Tuning a minibinder against a HicB family protein

The target is a HicB family protein from Sutterellaceae, or possibly one domain of it. The binding site spans a strand and a neighboring helical surface, mixing hydrophobic side chains with many acidic ones.

Target sequence: MTEIYQYPVKATPNGEGGFIGSFRDVPEALTEAESIEELKEMALDALVTSIDFYEEDGREFPAPSAPQPGELMIELPPEAVRRIKALEAR

Starting design, a 92-residue minibinder: MEELTKSVKLNEDLSLSMRKSRTIKRGRPILIIRAVRDGTPAVIIIPRRHPDVDVQVSVIVIILSHYGFEIDESELEEIREKIRKVIEEVLQ

A model of the two together, with the target as the first chain:
Amino acid sequence: MTEIYQYPVKATPNGEGGFIGSFRDVPEALTEAESIEELKEMALDALVTSIDFYEEDGREFPAPSAPQPGELMIELPPEAVRRIKALEAR
Amino acid sequence: MEELTKSVKLNEDLSLSMRKSRTIKRGRPILIIRAVRDGTPAVIIIPRRHPDVDVQVSVIVIILSHYGFEIDESELEEIREKIRKVIEEVLQ
């Protein structure tokens, strides 16, 4: 069974008719989208992009937390999970 | 082949760097933005693309404020113009 990495994302109104997406586990990663469905796409991109910066810095990527009410779950694809595990082994 | 990163100092202690993604969404690359203020952790901003650059700048400023990078009202127009120029450089 492949290990599943899912990160909660919180949607906050941005004041311009859209939403800011933020991650409790990766607080330095922020995104923005027009709708909740788009937020799922943008949040995945933001999360995967943040792995790039952890790789550059040589830091272990944060572990996911269980969701709080109202949060969306973003599932990382297997290749992103492999990148996270490679960081842990360094 | 790496995408070029463009950088600007927004004021004395806040700086921003930006590149476009290699991945295309809805026919456009997305912007990958990193901002840092002295003494605080860097923030990574991946907003959706807005066709109107002024809206794109406003969204970036809103996200910076949301993260806690307070921008003084007296500096706001200068900072907005600096962000606009970086976006134009990255997308050129």

At the start, the binder's fourth strand pairs with the target's backbone along E28 to E32. The binder's third strand rests against the target's D45, T49 and F53, while its first helix covers the target's I20, L30 and E32.

Each variant mutates the best design so far, called the parent, and is compared with it. All structures and outcomes here come from computed predictions, not measurements.

R48Y is flagged as a drop in predicted affinity. In the parent, this loop arginine forms a salt bridge with the target's E34, a backbone hydrogen bond with E32 and packing contacts from E32 to E34. Tyrosine finds no lasting partner, and the binder shifts. A positive side chain seems to suit this acidic stretch better than a neutral ring.

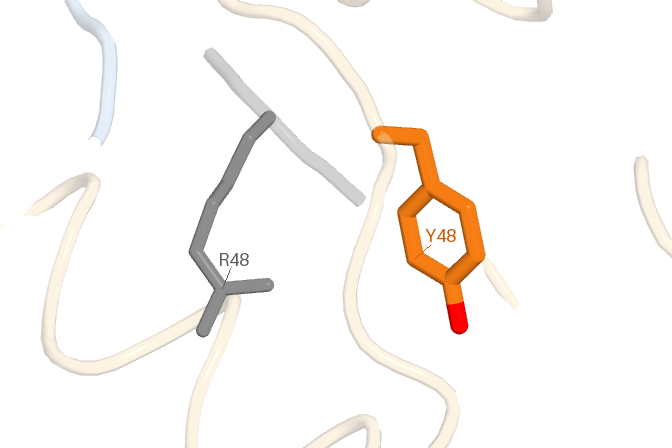
R48Y, with the parent laid onto the new pose and no target residue near enough to draw; close-ups show the old side chain in gray, the new one in orange and target residues in blue. Here and below, any dashes link polar atoms that lie close in one sampled model; only those that persist from model to model count as bonds in the text.

For H50Y, predicted binding shows a loss relative to the parent. The loop histidine has no consistent contact, whereas tyrosine hydrogen bonds to the target's E32. However, the binder's R48 loses its backbone bond and packing with that same glutamate, so the new interaction may cost more than it brings.

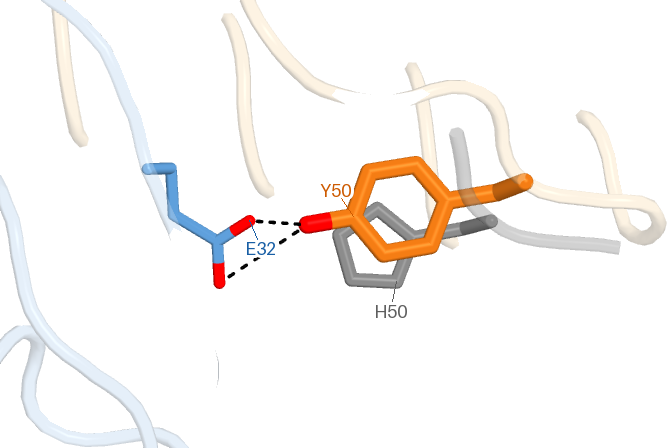
H50Y beside the target's E32.

Putting A42I into the parent loosens its modelled grip. Alanine, on the fourth strand, only grazes the target's E28, and isoleucine only grazes P27. The pose moves, and the binder's I44 and R48 lose their backbone bonds to the target's E28 and E32, respectively. The added bulk probably disturbs the strand pairing.

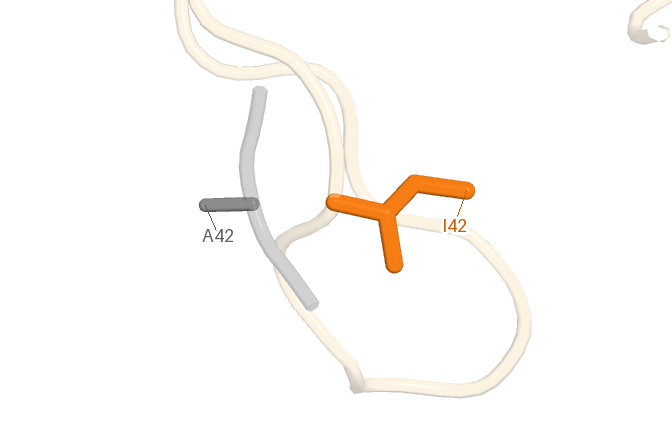
A42I, with no target residue close enough to draw.

Versus the parent, I62Q is predicted to bind about equally well. This helix position trades packing on the target's E16 for packing on N14 and I20, and the binder's R34 gains a salt bridge to the target's D57. The spot appears to tolerate a polar side chain, but the mutation is not kept.

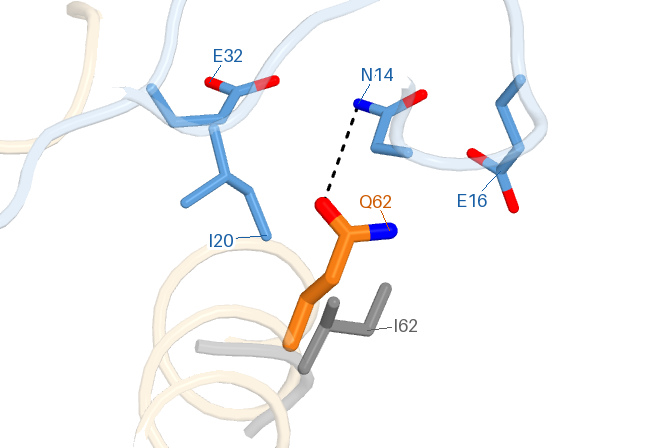
I62Q with the target's N14, E16, I20 and E32.

What I44F does to predicted binding is weaken it. The fourth-strand isoleucine makes backbone hydrogen bonds to the target's E28 and L30 while its side chain sits against S50 and F53. Phenylalanine retains only faint contact with E28 and L30. Its ring is probably too large to fit while the backbones stay paired.

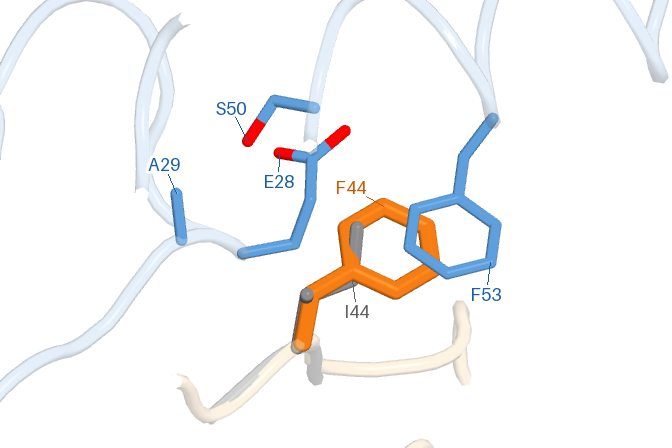
I44F with the target's E28, A29, S50 and F53.

R48V registers as a fall in computed affinity. Valine gives up the arginine's contacts with the target's E32, A33 and E34 and merely brushes M42. The binder shifts, and contacts gained elsewhere do not make up the difference. As with tyrosine, this suggests that arginine helps hold the starting pose.

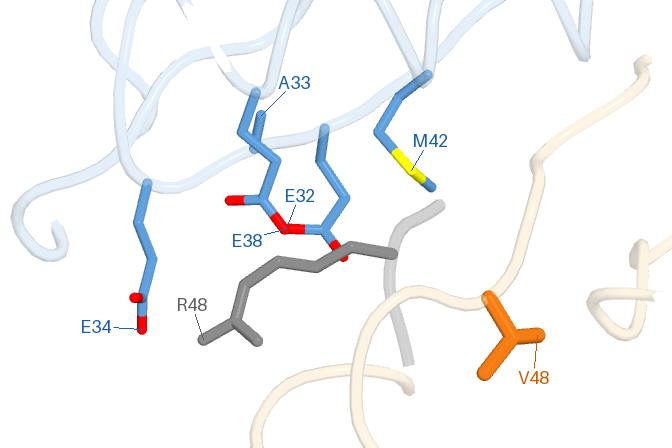
R48V with the target's E32, A33, E34, E38 and M42.

With K25F, the binding prediction comes out below the parent's. The loop lysine lies against the target's D45 and forms a salt bridge with it. Phenylalanine instead rests on E38 and E41, where an uncharged ring is likely a poor substitute for an ion pair.

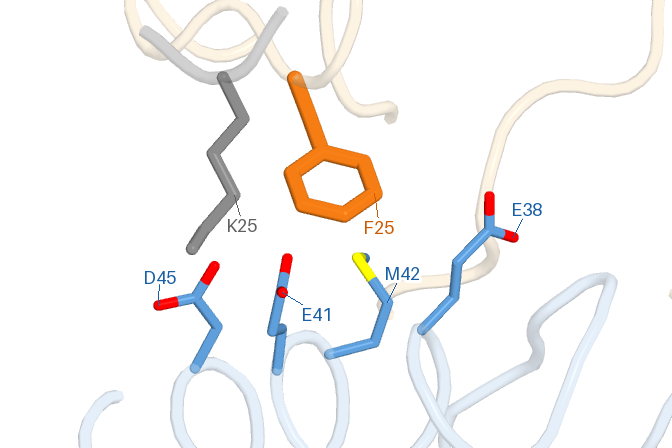
K25F with the target's E38, E41, M42 and D45.

Introducing A42G leaves the parent's predicted grip about the same. Glycine, like alanine, hardly reaches the target's E28. The methyl group seems dispensable, even though the larger isoleucine does harm here. Alanine stays.

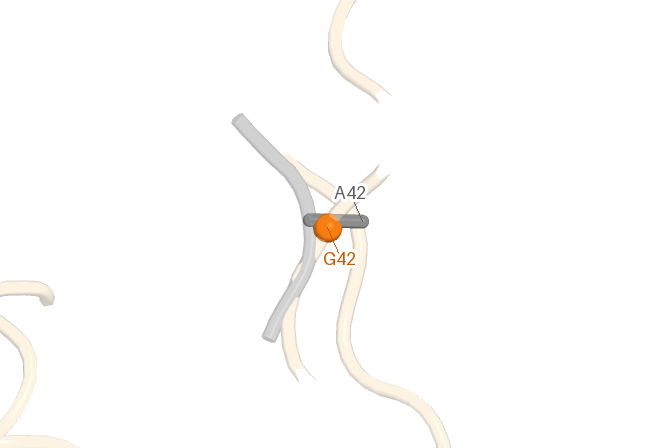
A42G, with no target residue within drawing range.

Compared with the parent, V43I is expected to be the stronger binder. Both side chains pack against the target's E28 and L30 from the fourth strand, and the binder's I30 loses contact with the target's D45. The contacts alone do not explain the gain, though the extra carbon may fill the space more snugly. V43I is carried forward.

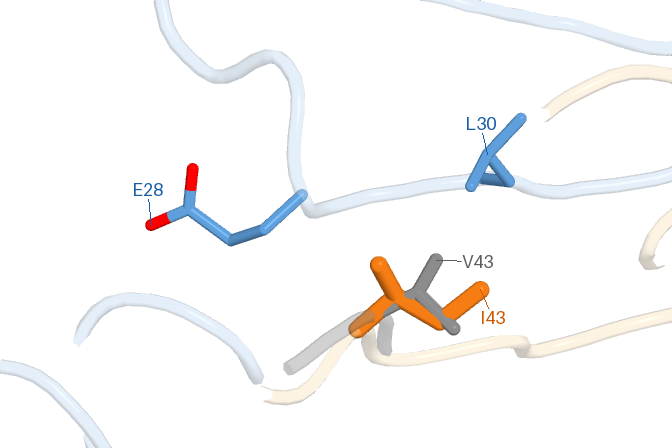
V43I with the target's E28 and L30.

The effect of I44N is to weaken predicted binding sharply. Asparagine keeps the backbone bonds to the target's E28 and L30 and still touches F53, but no longer packs against S50. Strand pairing is apparently not enough. Together with I44F, this points to a need for a hydrophobic side chain of moderate size.

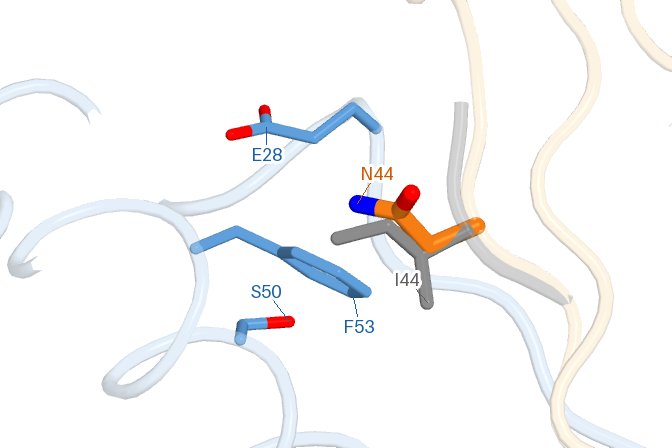
I44N with the target's E28, S50 and F53.

I45V is flagged as a rise in predicted affinity. Isoleucine at this fourth-strand position only skims the target's L30. Valine makes backbone hydrogen bonds with L30 and T31 and nestles against the target's D45, A46 and T49, a role the binder's I46 has in the starting design. Meanwhile, the binder's I43 takes over from I44 in pairing with the target's E28 and L30.

The strand thus appears to slide by one residue, perhaps because the smaller valine fits well against the target's helix. I45V joins V43I in the parent, and the new pose comes with it.

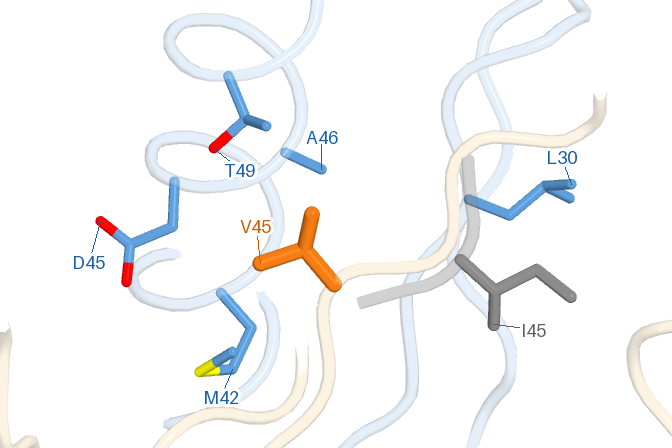
I45V with the target's L30, M42, D45, A46 and T49, the parent laid onto the new pose.

For R26L, modelled binding shows a large loss against the parent. The loop arginine now packs against the target's E38 and forms a salt bridge with E41. Leucine contacts M42 instead, and the binder's K25 also loses its bridge to the target's D45. Hydrophobic packing seems unable to replace charge pairing on this acidic surface.

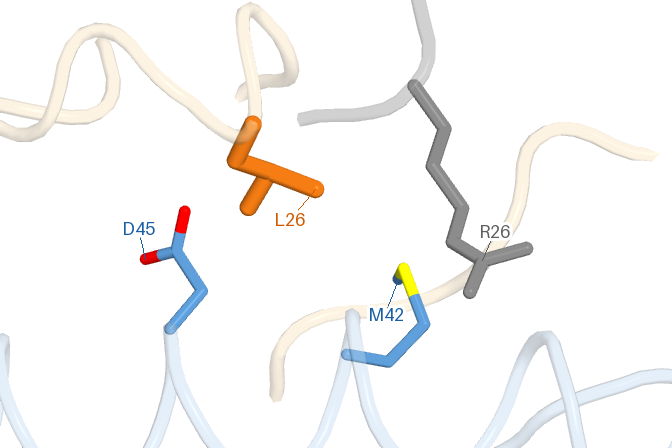
R26L with the target's M42 and D45, the parent laid onto the new pose.

Building I44R into the parent greatly loosens its computed grip. In the shifted strand, isoleucine packs against the target's L30. With arginine, the binder cannot be placed reliably, so there are no new contacts to interpret. A long, charged side chain is plausibly a bad partner for that leucine.

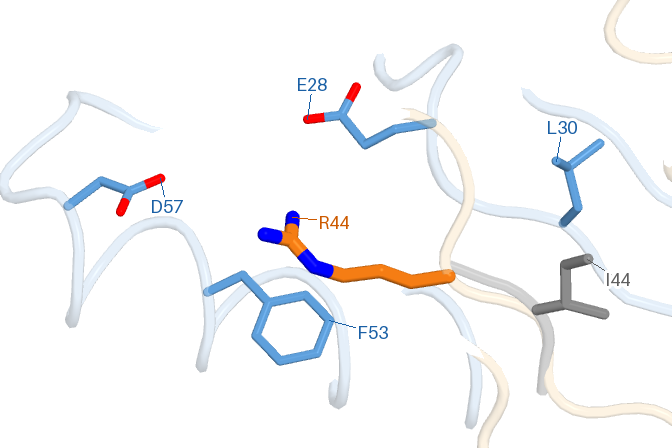
I44R laid onto the parent's pose, with the target's E28, L30, F53 and D57.

Next to the parent, I63E is predicted to be a far weaker binder. This helix isoleucine covers the target's I20 and L30, and the glutamate variant yields no trustworthy pose. The likely problem is a negative charge placed on a hydrophobic patch, close to the target's own acidic E32.

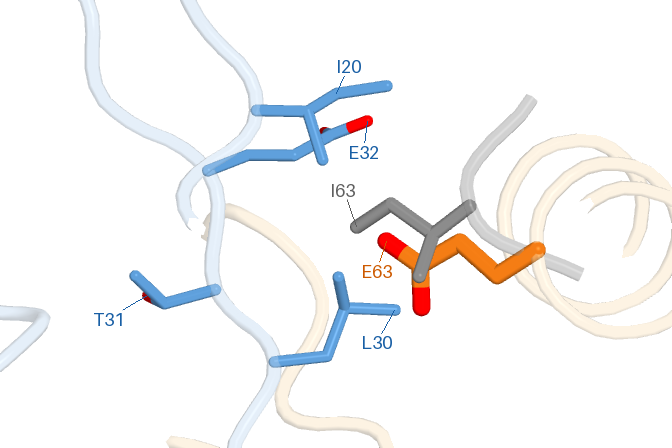
I63E with the target's I20, L30, T31 and E32.

What V45F does is severely weaken modelled binding. Valine's backbone bonds and its packing on the target's D45, A46 and T49 disappear, leaving glancing contact with L30, T31 and E32. The binder's neighboring I43 and I44 lose packing too. The ring probably pries the strand away, consistent with valine outperforming the larger isoleucine here.

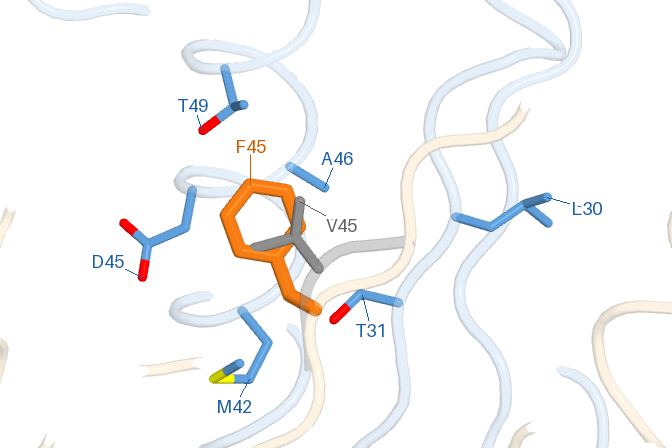
V45F with the target's L30, T31, M42, D45, A46 and T49.

H50S registers as a steep drop in predicted affinity. Histidine only brushes the target's E34, and serine holds no contact, so the local change hardly explains a loss this large. The effect may be indirect: the pose shifts, separating the binder's K25, I30 and V45 from their respective interactions with the target's D45, M42 and T49.

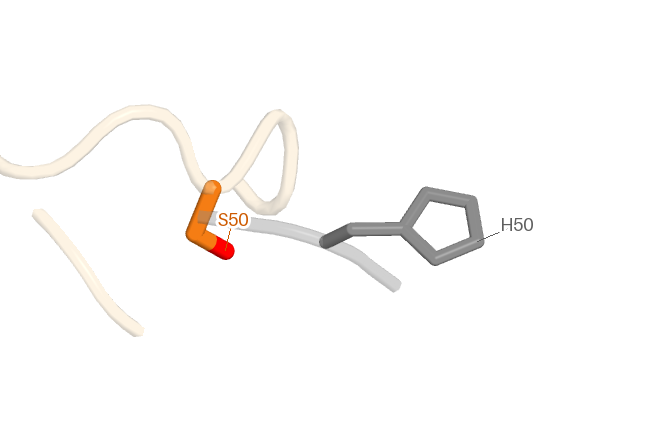
H50S, with no target residue near enough to show.

With R26K, predicted binding falls far short of the parent's. Lysine preserves the salt bridge to the target's E41 but lacks arginine's packing on E38. Positive charge alone seems insufficient, and arginine's reach and flat guanidinium group may matter, although the visible change is small for so large an effect.

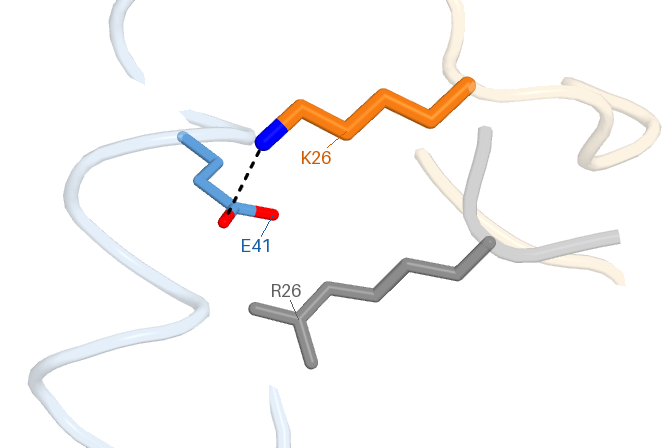
R26K with the target's E41, the parent laid onto the new pose.

Adding T23S to the parent improves its predicted grip. Threonine, on the second strand, has no stable contact, while serine hydrogen bonds to the target's E41. Next door, the binder's I24 gains packing on the target's L44 and D45 and a backbone hydrogen bond to D45. Removing a methyl group may let this segment settle against the helix, outweighing losses that include the salt bridge from the binder's K25. T23S is kept.

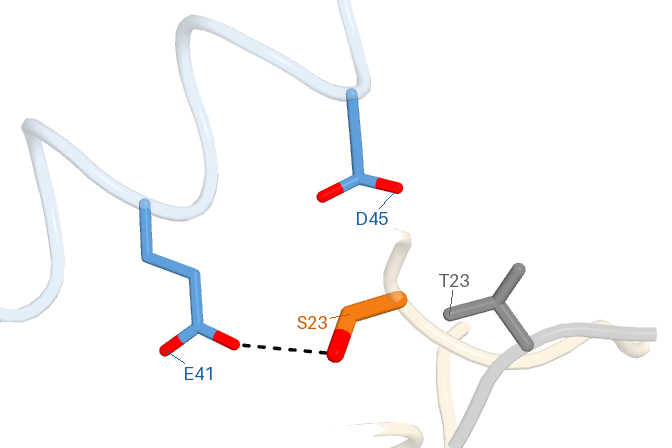
T23S with the target's E41 and D45, the parent laid onto the new pose.

The best design overall is T23S/V43I/I45V. It is predicted to bind far better than the starting design, and its interface is modelled with confidence.

Final sequence: MEELTKSVKLNEDLSLSMRKSRSIKRGRPILIIRAVRDGTPAIIVIPRRHPDVDVQVSVIVIILSHYGFEIDESELEEIREKIRKVIEEVLQ

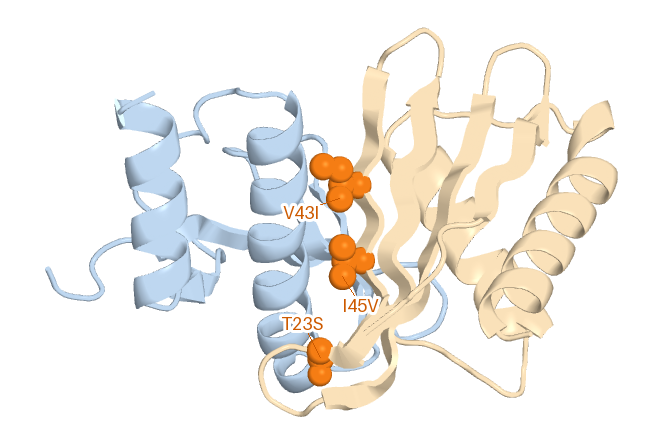
The final complex, with the target in pale blue, the binder in pale orange and the T23S/V43I/I45V side chains as orange spheres.

Against this target, the predictions favor a binder strand that pairs with the target's backbone at E28 and L30 and carries compact aliphatic side chains. The binder's I43 and V45 make those bonds, with I43 reaching the target's S50 and F53 and V45 fitting against D45, A46 and T49. Between them, the binder's I44 covers the target's L30, helped by I63 from the binder's helix. Both fare best as isoleucine among the residues tried.

Along the target's acidic helix, the predictions favor a small hydrogen-bonding serine at binder position 23 and arginine specifically at 26, both engaging the target's E41, with the binder's I24 packing nearby. The binder's R28 and R49 add salt bridges in the final model, though no variant tests them.

The changes to avoid are aromatic bulk at binder positions 44 and 45, polar or charged residues at 44, an acidic residue at 63 and a larger side chain at 42. In the starting pose, the binder's K25 and R48 also do better than their uncharged replacements. Its H50 is worth keeping too, since both substitutions lower predicted binding even though the histidine scarcely meets the target.